Antibody variants against a winged helix DNA-binding domain-containing protein

The target is a winged helix DNA-binding domain-containing protein, possibly represented here by a single domain. The site spans helices, strands and loops, and the binder is an antibody Fv. All structures and binding effects described here come from computation rather than experiment.

Target sequence: MSGPLGDLDPVLTPPKRLAALAVLSNATTTDFTFLRDHLAVSDSDLSKQMAVLIDAEYVTATKSRGRGGSTTYKITRAGRNAFENHKRALERLIAG

Starting antibody: VH: QVQLQESGPGLVKPSETLSLTCTVSGFSPSDKNIHWVRQAPGKGLEWLGVIKGENITFYNTPFTSRLTISVDTSKNQFSLKLSSVTAADTAVYYCARMDNMSFNHWGQGTLVTVSS VL: EIVLTQSPDFQSVTPKEKVTITCRASQSVDDYLHWYQQKPDQSPKLLIKHATTLQSGIPSRFSGSGSGTDFTLTINSLEAEDAATYYCQQSDDKPFTFGQGTKLEIK

Here is the predicted structure of the unmutated complex.
Amino acid sequence: MSGPLGDLDPVLTPPKRLAALAVLSNATTTDFTFLRDHLAVSDSDLSKQMAVLIDAEYVTATKSRGRGGSTTYKITRAGRNAFENHKRALERLIAG
Amino acid sequence: QVQLQESGPGLVKPSETLSLTCTVSGFSPSDKNIHWVRQAPGKGLEWLGVIKGENITFYNTPFTSRLTISVDTSKNQFSLKLSSVTAADTAVYYCARMDNMSFNHWGQGTLVTVSS
Amino acid sequence: EIVLTQSPDFQSVTPKEKVTITCRASQSVDDYLHWYQQKPDQSPKLLIKHATTLQSGIPSRFSGSGSGTDFTLTINSLEAEDAATYYCQQSDDKPFTFGQGTKLEIK
């Protein structure tokens, strides 16, 4: 697909994934609980969304050990670049 | 269990196209990015490129005009084609899956010799 | 492109000694630096991921340290099966790159 829609990143088109990567672009790292609460989503939904970002190589995850261990997410350079490119594609689309 | 297996001809003539297949199992090809890496005999490892999803590719700079990486998700197969080969393209070729930004799964590798 | 320079290129080592291999990146790769072991005629095997995290199934005598540009792989009390070539690799920025390798032999 070419034109303005072809420039959108399908990984980042869903609002929850876009919002997750926006948080990480600003903060570089965040934990599961903060991101879940910020996006107002369930544990299972966040896990599914973040798995897609991890599989796209936009995010890495590190899990702390111990009872009640938490997951920390970190944006990659590829993720940061993809976020910026997707932003530009959206701006072009909106400008007509 | 994740498995990757390279296959293809062991011998390719100069100026022809090297064509390899990586057959995968234990995961969906549409969910993961497969990278290709090669190693000339007695030399180090060289990253060639990646395919993301079905059609988004990134190639290492020296190969941008000669390399094609593709996927057939219905066959669980990734393909590499390198055109206009020379003796410098003689190497063991690996496919590898990246997990959490490191290469945790590698195929066994396949040697391709470019010889007249 | 990010160049990874390993030191030394080659080392002959007595069993049970401590071995240190370094990897220097031409620019920061954060903690996106990984170590692999490769024995003759085998695929590379991941040892250490993200500079310091030991991969599951790898003996605890292997450890990694560093961040940014300077990284170290350490083998405490070398064993005979550790004779291999070792590579560092960065996944911070494409194209991904490998160090030139360090070959370890047993005396």
């Amino acid at each position: 697909m070419s034109g303005p829609l072809g420039d959108l990143d399908p990984v980042l088109t869903p609002p929850k994934r876009l919002a997750a990567l926006a948080v990480l672009s600003n903060a570089t790292t965040t934990d599961f609980t903060f991101l879940r609460d910020h996006l107002a989503v369930s544990d299972s939904d966040l896990s599914k969304q973040m798995a897609v970002l991890i599989d796209a190589e936009y995010v890495t995850a590190t899990k702390s050990r111990g009872r009640g261990g938490s997951t920390t997410y970190k944006i990659t350079r590829a993720g940061r670049n993809a976020f910026e490119n997707h932003k530009r594609a959206l701006e072009r689309l909106i400008a007509g | 269990q994740v498995q990757l297996q390279e296959s293809g001809p062991g011998l390719v003539k100069p100026s022809e196209t090297l064509s390899l297949t990586c057959t995968v199992s234990g995961f969906s090809p549409s969910d993961k990015n497969i990278h290709w890496v090669r190693q000339a005999p007695g030399k180090g490892l060289e990253w060639l490129g990646v395919i993301k999803g079905e059609n988004i590719t990134f190639y290492n700079t020296p190969f941008t005009s000669r390399l094609t990486i593709s996927v057939d998700t219905s066959k669980n197969q990734f393909s590499l084609k390198l055109s206009s080969v020379t003796a410098a393209d003689t190497a063991v070729y690996y496919c590898a899956r990246m997990d959490n930004m490191s290469f945790n799964h590698w195929g066994q590798g396949t040697l391709v010799t470019v010889s007249s | 492109e990010i160049v990874l320079t390993q030191s030394p290129d080659f080392q002959s080592v007595t069993p049970k000694e401590k071995v240190t291999i370094t990897c220097r990146a031409s620019q920061s790769v954060d903690d996106y630096l990984h170590w692999y072991q490769q024995k003759p005629d085998q695929s590379p095997k991941l040892l250490i991921k993200h500079a310091t995290t030991l991969q599951s199934g790898i003996p605890s005598r292997f450890s990694g340290s560093g961040s940014g540009t300077d990284f170290t792989l350490t083998i405490n009390s070398l064993e005979a099966e550790d004779a291999a070539t070792y590579y560092c690799q960065q996944s911070d920025d494409k194209p991904f790159t490998f160090g030139q390798g360090t070959k370890l032999e047993i005396k």

Numbering runs sequentially along each chain, without an antibody numbering scheme. The heavy chain meets the acidic part of the site. Heavy-chain K32 pairs with target D55, while heavy-chain N33, H35, M98 and M101 gather around target E57, and heavy-chain N100 lies against the strand carrying target T60 and A61. The light chain meets the basic part, with light-chain D30, D31 and Y32 at target K74, and light-chain D92 and D93 at target R77. Each round mutates the parent sequence, meaning the best design so far, and is judged against it.

Round 1 makes heavy-chain G53I, which is predicted to destabilize the complex greatly. This CDR-H2 glycine has no steady target contact, and the isoleucine variant cannot be placed reliably on the target. A branched side chain may disturb the loop in this sequence, but the contacts offer no explanation. The parent sequence stands.

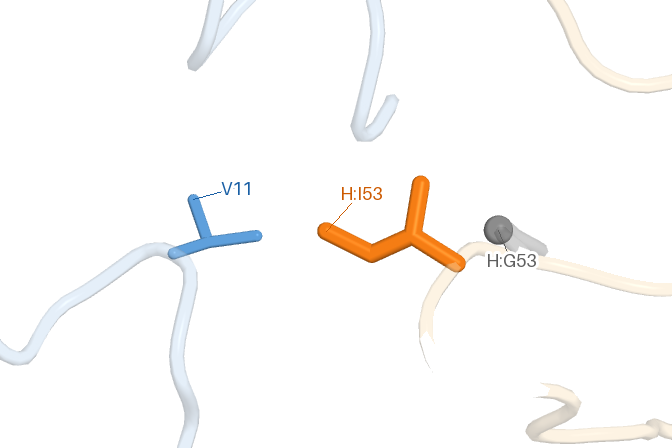
Heavy-chain G53I is overlaid on the parent pose near target V11, with the old side chain gray, the new one orange and target residues blue. Only one of the repeated predictions is pictured each time, with dashes for its possible hydrogen bonds; some don't hold up in repeat predictions, and the text doesn't count them.

In round 2, light-chain D31N leaves predicted affinity about the same. The CDR-L1 aspartate forms a salt bridge with target K74, and asparagine replaces it with a hydrogen bond. A neutral polar partner seems sufficient, perhaps because light-chain D30 still supplies a negative charge. The mutation is not kept.

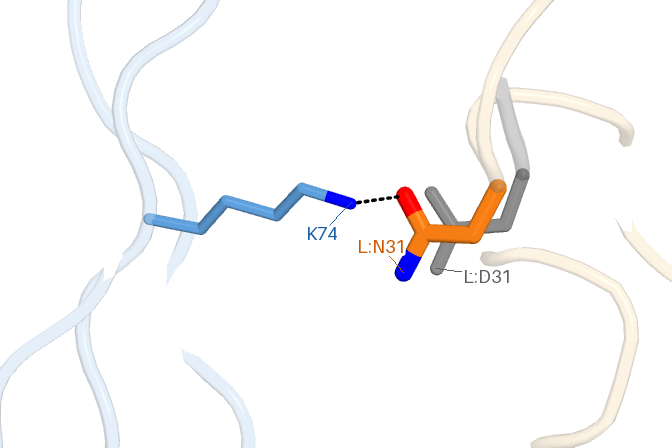
Light-chain D31N is shown with target K74.

Round 3 tries heavy-chain K52L, a large predicted loss. The CDR-H2 lysine only grazes target A56 and Y58, yet with leucine the model finds no dependable binding position. Such faint contacts do not account for the loss, though the loop may need a flexible, polar residue here. Lysine stays.

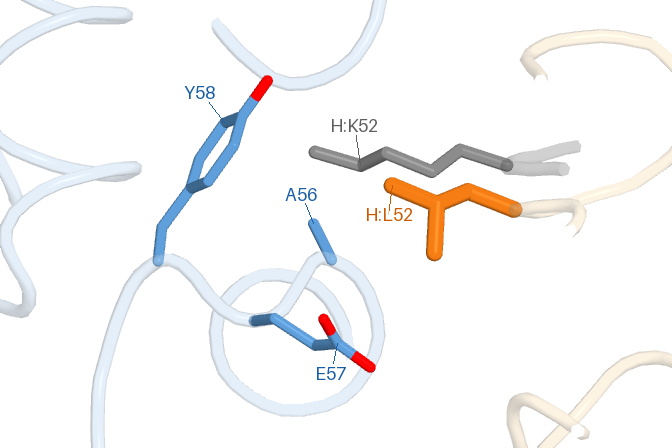
Heavy-chain K52L is shown with target A56, E57 and Y58.

Heavy-chain I56K, in round 4, is expected to enhance affinity. Neither residue makes a lasting target contact from this CDR-H2 position, so the effect is presumably indirect. Lysine may suit solvent exposure better, or offset the charge of nearby heavy-chain E54. The mutation enters the parent sequence.

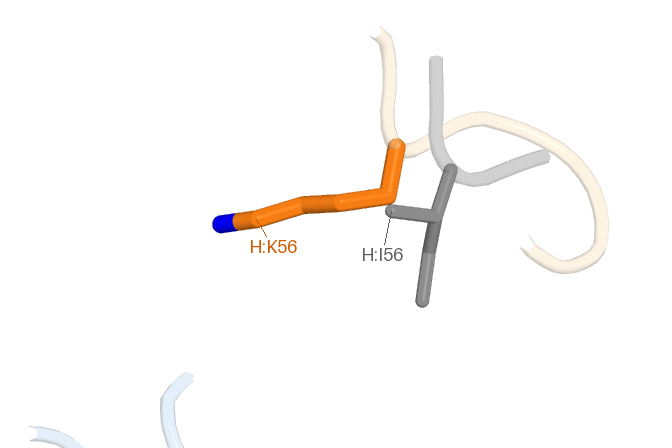
Heavy-chain I56K is shown with no target residue close enough to draw.

Round 5 introduces heavy-chain N100V, which the calculation strongly disfavors. The CDR-H3 asparagine rests against target T60 and hydrogen-bonds to the backbone of target A61. Valine has no polar side-chain group to make that bond, a plausible reason why the variant lacks a reliable pose. It is discarded.

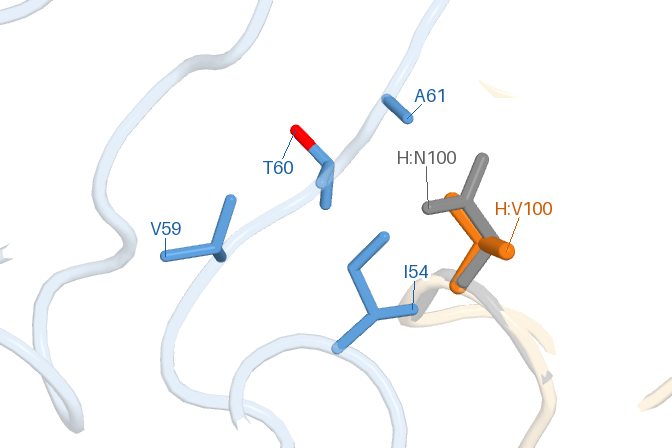
Heavy-chain N100V is overlaid on the parent pose beside target I54, V59, T60 and A61.

Round 6 combines light-chain D30T, H50D and D93S, and is expected to reduce affinity sharply. In the parent, light-chain D30 and D93 form salt bridges with target K74 and R77 respectively, while light-chain H50 in CDR-L2 leans on target T60. The variant's placement is uncertain. Removing acids opposite the basic residues could matter, as could adding one beside the threonine, but the effects cannot be separated. None is retained.

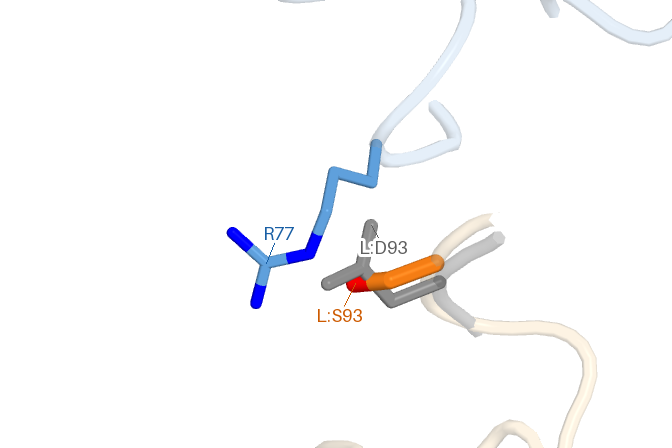
Light-chain D93S is shown with target R77.

In round 7, heavy-chain N100R brings a large predicted loss. The parent's contacts with target T60 and A61 give way to a complex that cannot be modelled with confidence. Arginine can donate hydrogen bonds, so polarity alone seems insufficient, and the short reach of asparagine's amide may be what fits this strand. The parent sequence is unchanged.

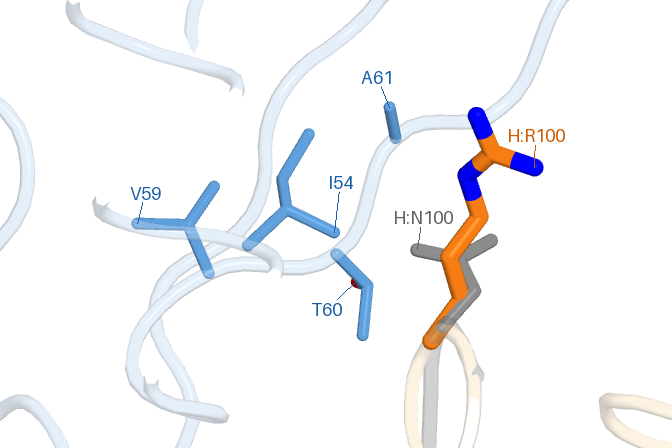
Heavy-chain N100R is overlaid on the parent pose beside target I54, V59, T60 and A61.

Round 8 tests heavy-chain K32N, which is predicted to destabilize the complex. The CDR-H1 lysine lies against target D55 and forms a salt bridge with it, whereas asparagine holds no steady contact. Heavy-chain K52 picks up a hydrogen bond to the backbone of target A56, plus packing and a salt bridge with target E57. These apparently do not make up for losing hold of target D55, and the mutation is dropped.

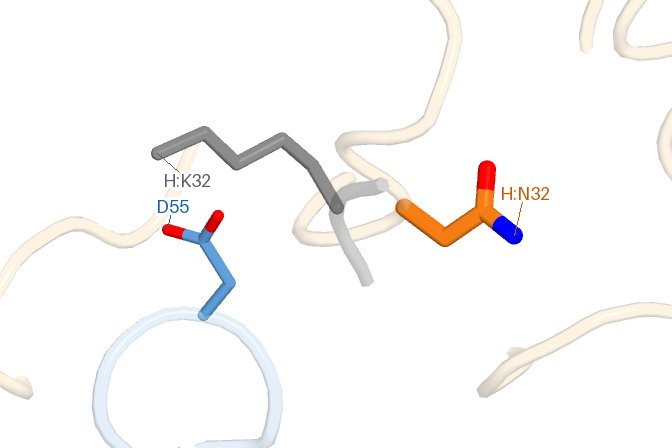
Heavy-chain K32N is shown with target D55.

Light-chain D93T, in round 9, is roughly neutral in the calculation. Both side chains pack against target R77 from CDR-L3, with threonine exchanging the salt bridge for a hydrogen bond. Light-chain D92 also loses its backbone hydrogen bond to that arginine. The mutated position appears to tolerate losing its charge, but aspartate stays in the parent sequence.

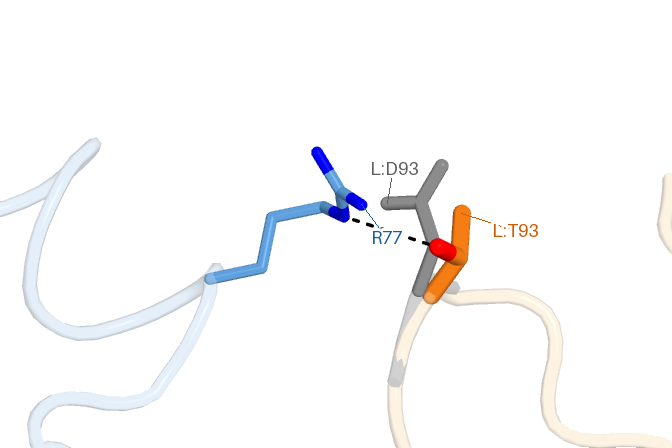
Light-chain D93T is shown with target R77.

Round 10 makes light-chain D30E, with no clear predicted gain or loss. The longer acid preserves the salt bridge from CDR-L1 to target K74, although the backbone hydrogen bond between light-chain D92 and target R77 disappears. The flexible target lysine can probably accommodate either length. The mutation is not carried forward.

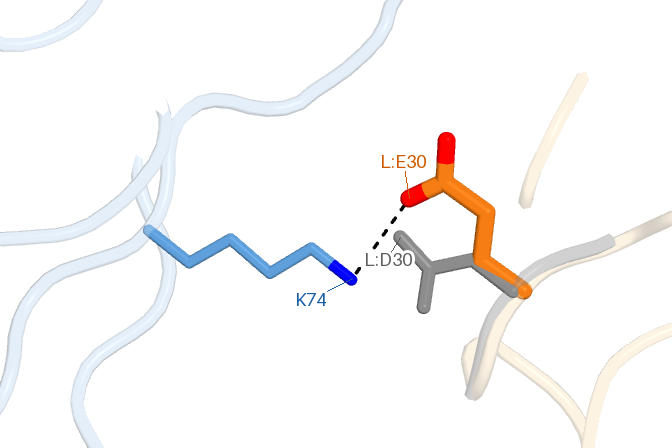
Light-chain D30E is shown with target K74.

Round 11 joins heavy-chain N33W and N100G with light-chain D93S, a set strongly disfavored by the calculation. The original residues respectively hydrogen-bond to target E57, hydrogen-bond to the backbone of target A61 and form a salt bridge with target R77. No trustworthy pose emerges for the variant. Tryptophan may crowd the glutamate and glycine may loosen CDR-H3, but no single mutation can be blamed. All are set aside.

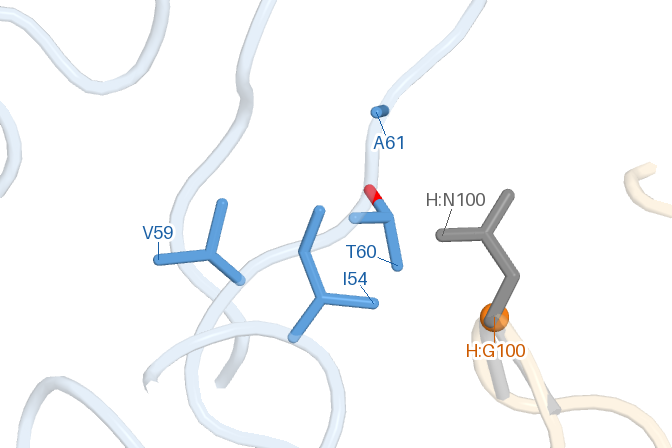
Heavy-chain N100G is overlaid on the parent pose beside target I54, V59, T60 and A61.

In round 12, heavy-chain G53I is predicted to stabilize the complex. Where glycine has no steady contact, isoleucine packs against target A56. Heavy-chain E54 also settles against target P10, though this brings it near the like charge of target D9. Added nonpolar contact plausibly outweighs that repulsion, and the mutation joins the parent sequence. The only difference from the round 1 variant is heavy-chain I56K, so a mutation's predicted effect can reverse with its neighbors.

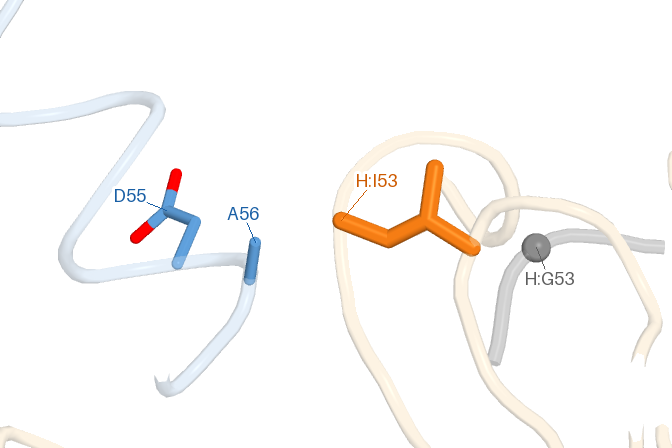
Heavy-chain G53I is shown with target D55 and A56.

Round 13 applies heavy-chain N100V to this parent, and is expected to reduce affinity greatly. Asparagine's packing against target T60 and bond to the backbone of target A61 again give way to an unreliable pose. The revised CDR-H2 does not appear to compensate, and asparagine remains.

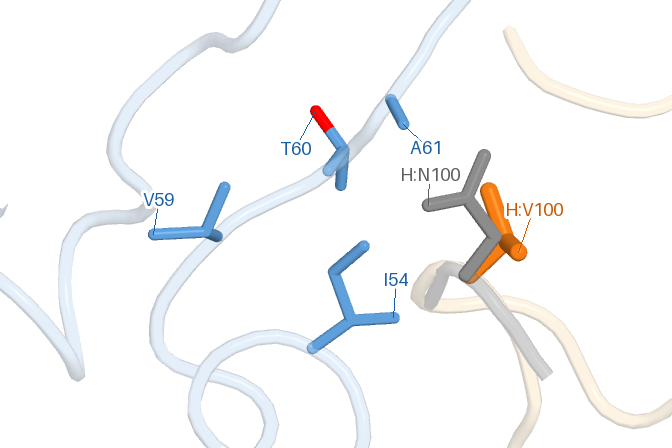
Heavy-chain N100V is overlaid on the parent pose near target I54, V59, T60 and A61.

Round 14 combines heavy-chain N100R with light-chain Y32S and D93I, for a large predicted loss. In the parent, light-chain Y32 lies against target K74 and T76 and hydrogen-bonds to the backbone of target I75. The other mutations replace partners of target T60, A61 and R77, and the variant cannot be positioned confidently. Heavy-chain N100R could be enough to explain this, given round 7, so little follows about the light-chain mutations. None is kept.

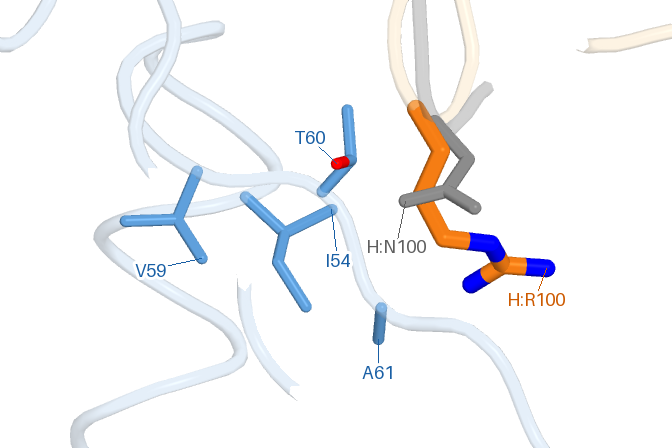
Heavy-chain N100R is overlaid on the parent pose near target I54, V59, T60 and A61.

In round 15, heavy-chain K32V with light-chain Y32T and L54F leaves expected affinity essentially unchanged. Valine still packs against target D55, and heavy-chain R97 takes over the salt bridge. Threonine gives up the tyrosine's contacts with target K74, I75 and T76, while light-chain position 54 in CDR-L2 has no steady contact either way. Keeping target D55 engaged may distinguish this from round 8, although gains and losses could be cancelling. The parent sequence stands.

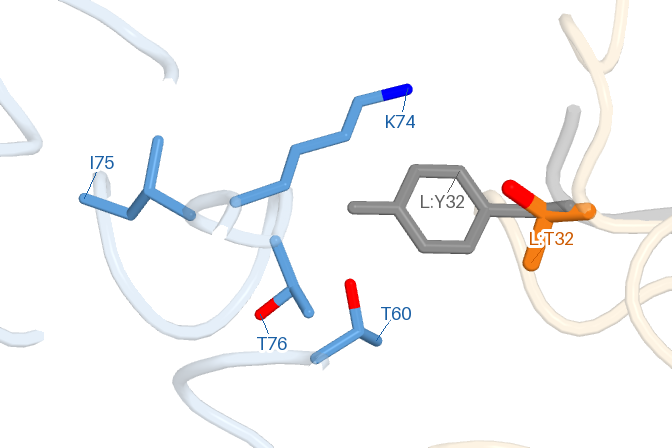
Light-chain Y32T is shown with target T60, K74, I75 and T76.

Round 16 makes heavy-chain D31T, E54G and N55G, a set favored by the calculation. Heavy-chain position 31 only brushes target D55 before and after, and heavy-chain position 55 remains without steady contact. Heavy-chain E54G sacrifices most of the packing against target P10 but removes the acid near target D9. Meanwhile, heavy-chain K52 gains packing and a hydrogen bond with target Y58, and heavy-chain I53 gains contact with target D55. Less repulsion and a more pliable CDR-H2 may allow a closer fit, but the credit belongs to the set, which enters the parent sequence.

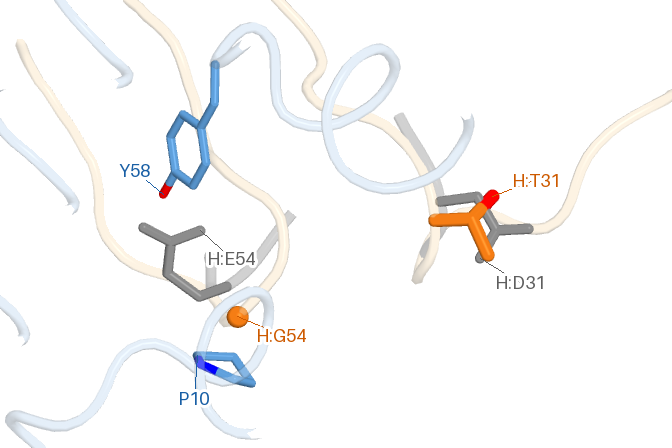
Heavy-chain E54G and D31T are shown with target P10 and Y58.

Round 17 tries heavy-chain T31K, N33R and I53M, together predicted to destabilize the complex greatly. Lysine, like threonine, scarcely reaches target D55. Arginine packs against target A56 and E57 but lacks asparagine's hydrogen bonds to them. Methionine only skims target V11 and V52, where isoleucine nestles against target V11, D55 and A56. Light-chain K94 gains a salt bridge with target E57, but heavy-chain K52 lets go of target Y58 and light-chain D92 loses its backbone bond to target R77. Extra positive charge seems a poor substitute for close fit, and the set is rejected.

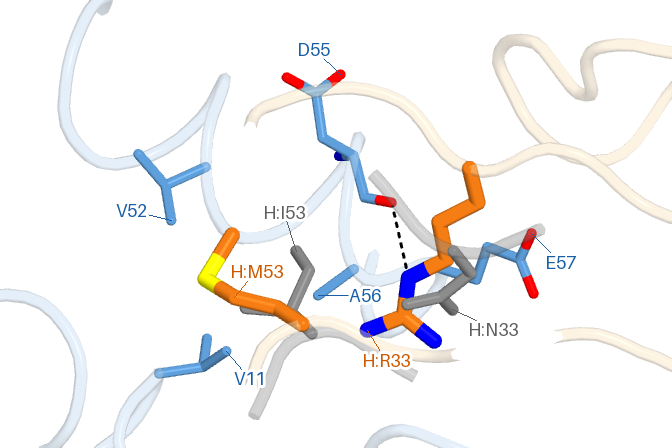
Heavy-chain N33R and I53M are shown with target V11, V52, D55, A56 and E57.

The best design is the round 16 variant, a large predicted gain over the start. It carries heavy-chain D31T, G53I, E54G, N55G and I56K, with the light chain unchanged.

Final antibody: VH: QVQLQESGPGLVKPSETLSLTCTVSGFSPSTKNIHWVRQAPGKGLEWLGVIKIGGKTFYNTPFTSRLTISVDTSKNQFSLKLSSVTAADTAVYYCARMDNMSFNHWGQGTLVTVSS VL: EIVLTQSPDFQSVTPKEKVTITCRASQSVDDYLHWYQQKPDQSPKLLIKHATTLQSGIPSRFSGSGSGTDFTLTINSLEAEDAATYYCQQSDDKPFTFGQGTKLEIK

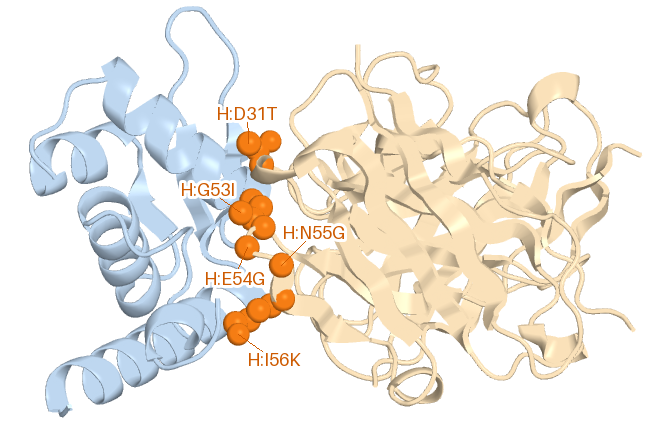
The whole final complex shows the target in pale blue and the binder in pale orange, with side chains that differ from the start as orange spheres.

For this target, the predictions favor a heavy chain with compact hydrogen-bonding residues: N33 and H35 at target E57, backed by packing from heavy-chain M98 and M101, and heavy-chain N100 at the backbone of target A61. They also favor a partner for target D55, such as heavy-chain K32. In CDR-H2, the preferred arrangement puts heavy-chain K52 against target Y58 and nonpolar heavy-chain I53 against target V11 and A56, followed by two glycines and a lysine. On the light chain, acids at positions 30, 31, 92 and 93 complement target K74 and R77, though a neutral polar residue is tolerated at either 31 or 93. Light-chain Y32 adds packing but is replaceable in at least one combination.

The calculation argues against valine or arginine at heavy-chain 100, leucine at heavy-chain 52, asparagine at heavy-chain 32, and heavy-chain G53I without I56K. Bulky residues at heavy-chain 33, acids at heavy-chain 31 and 54, and removing several light-chain acids at once also look unfavorable, though that evidence comes only from combined mutations.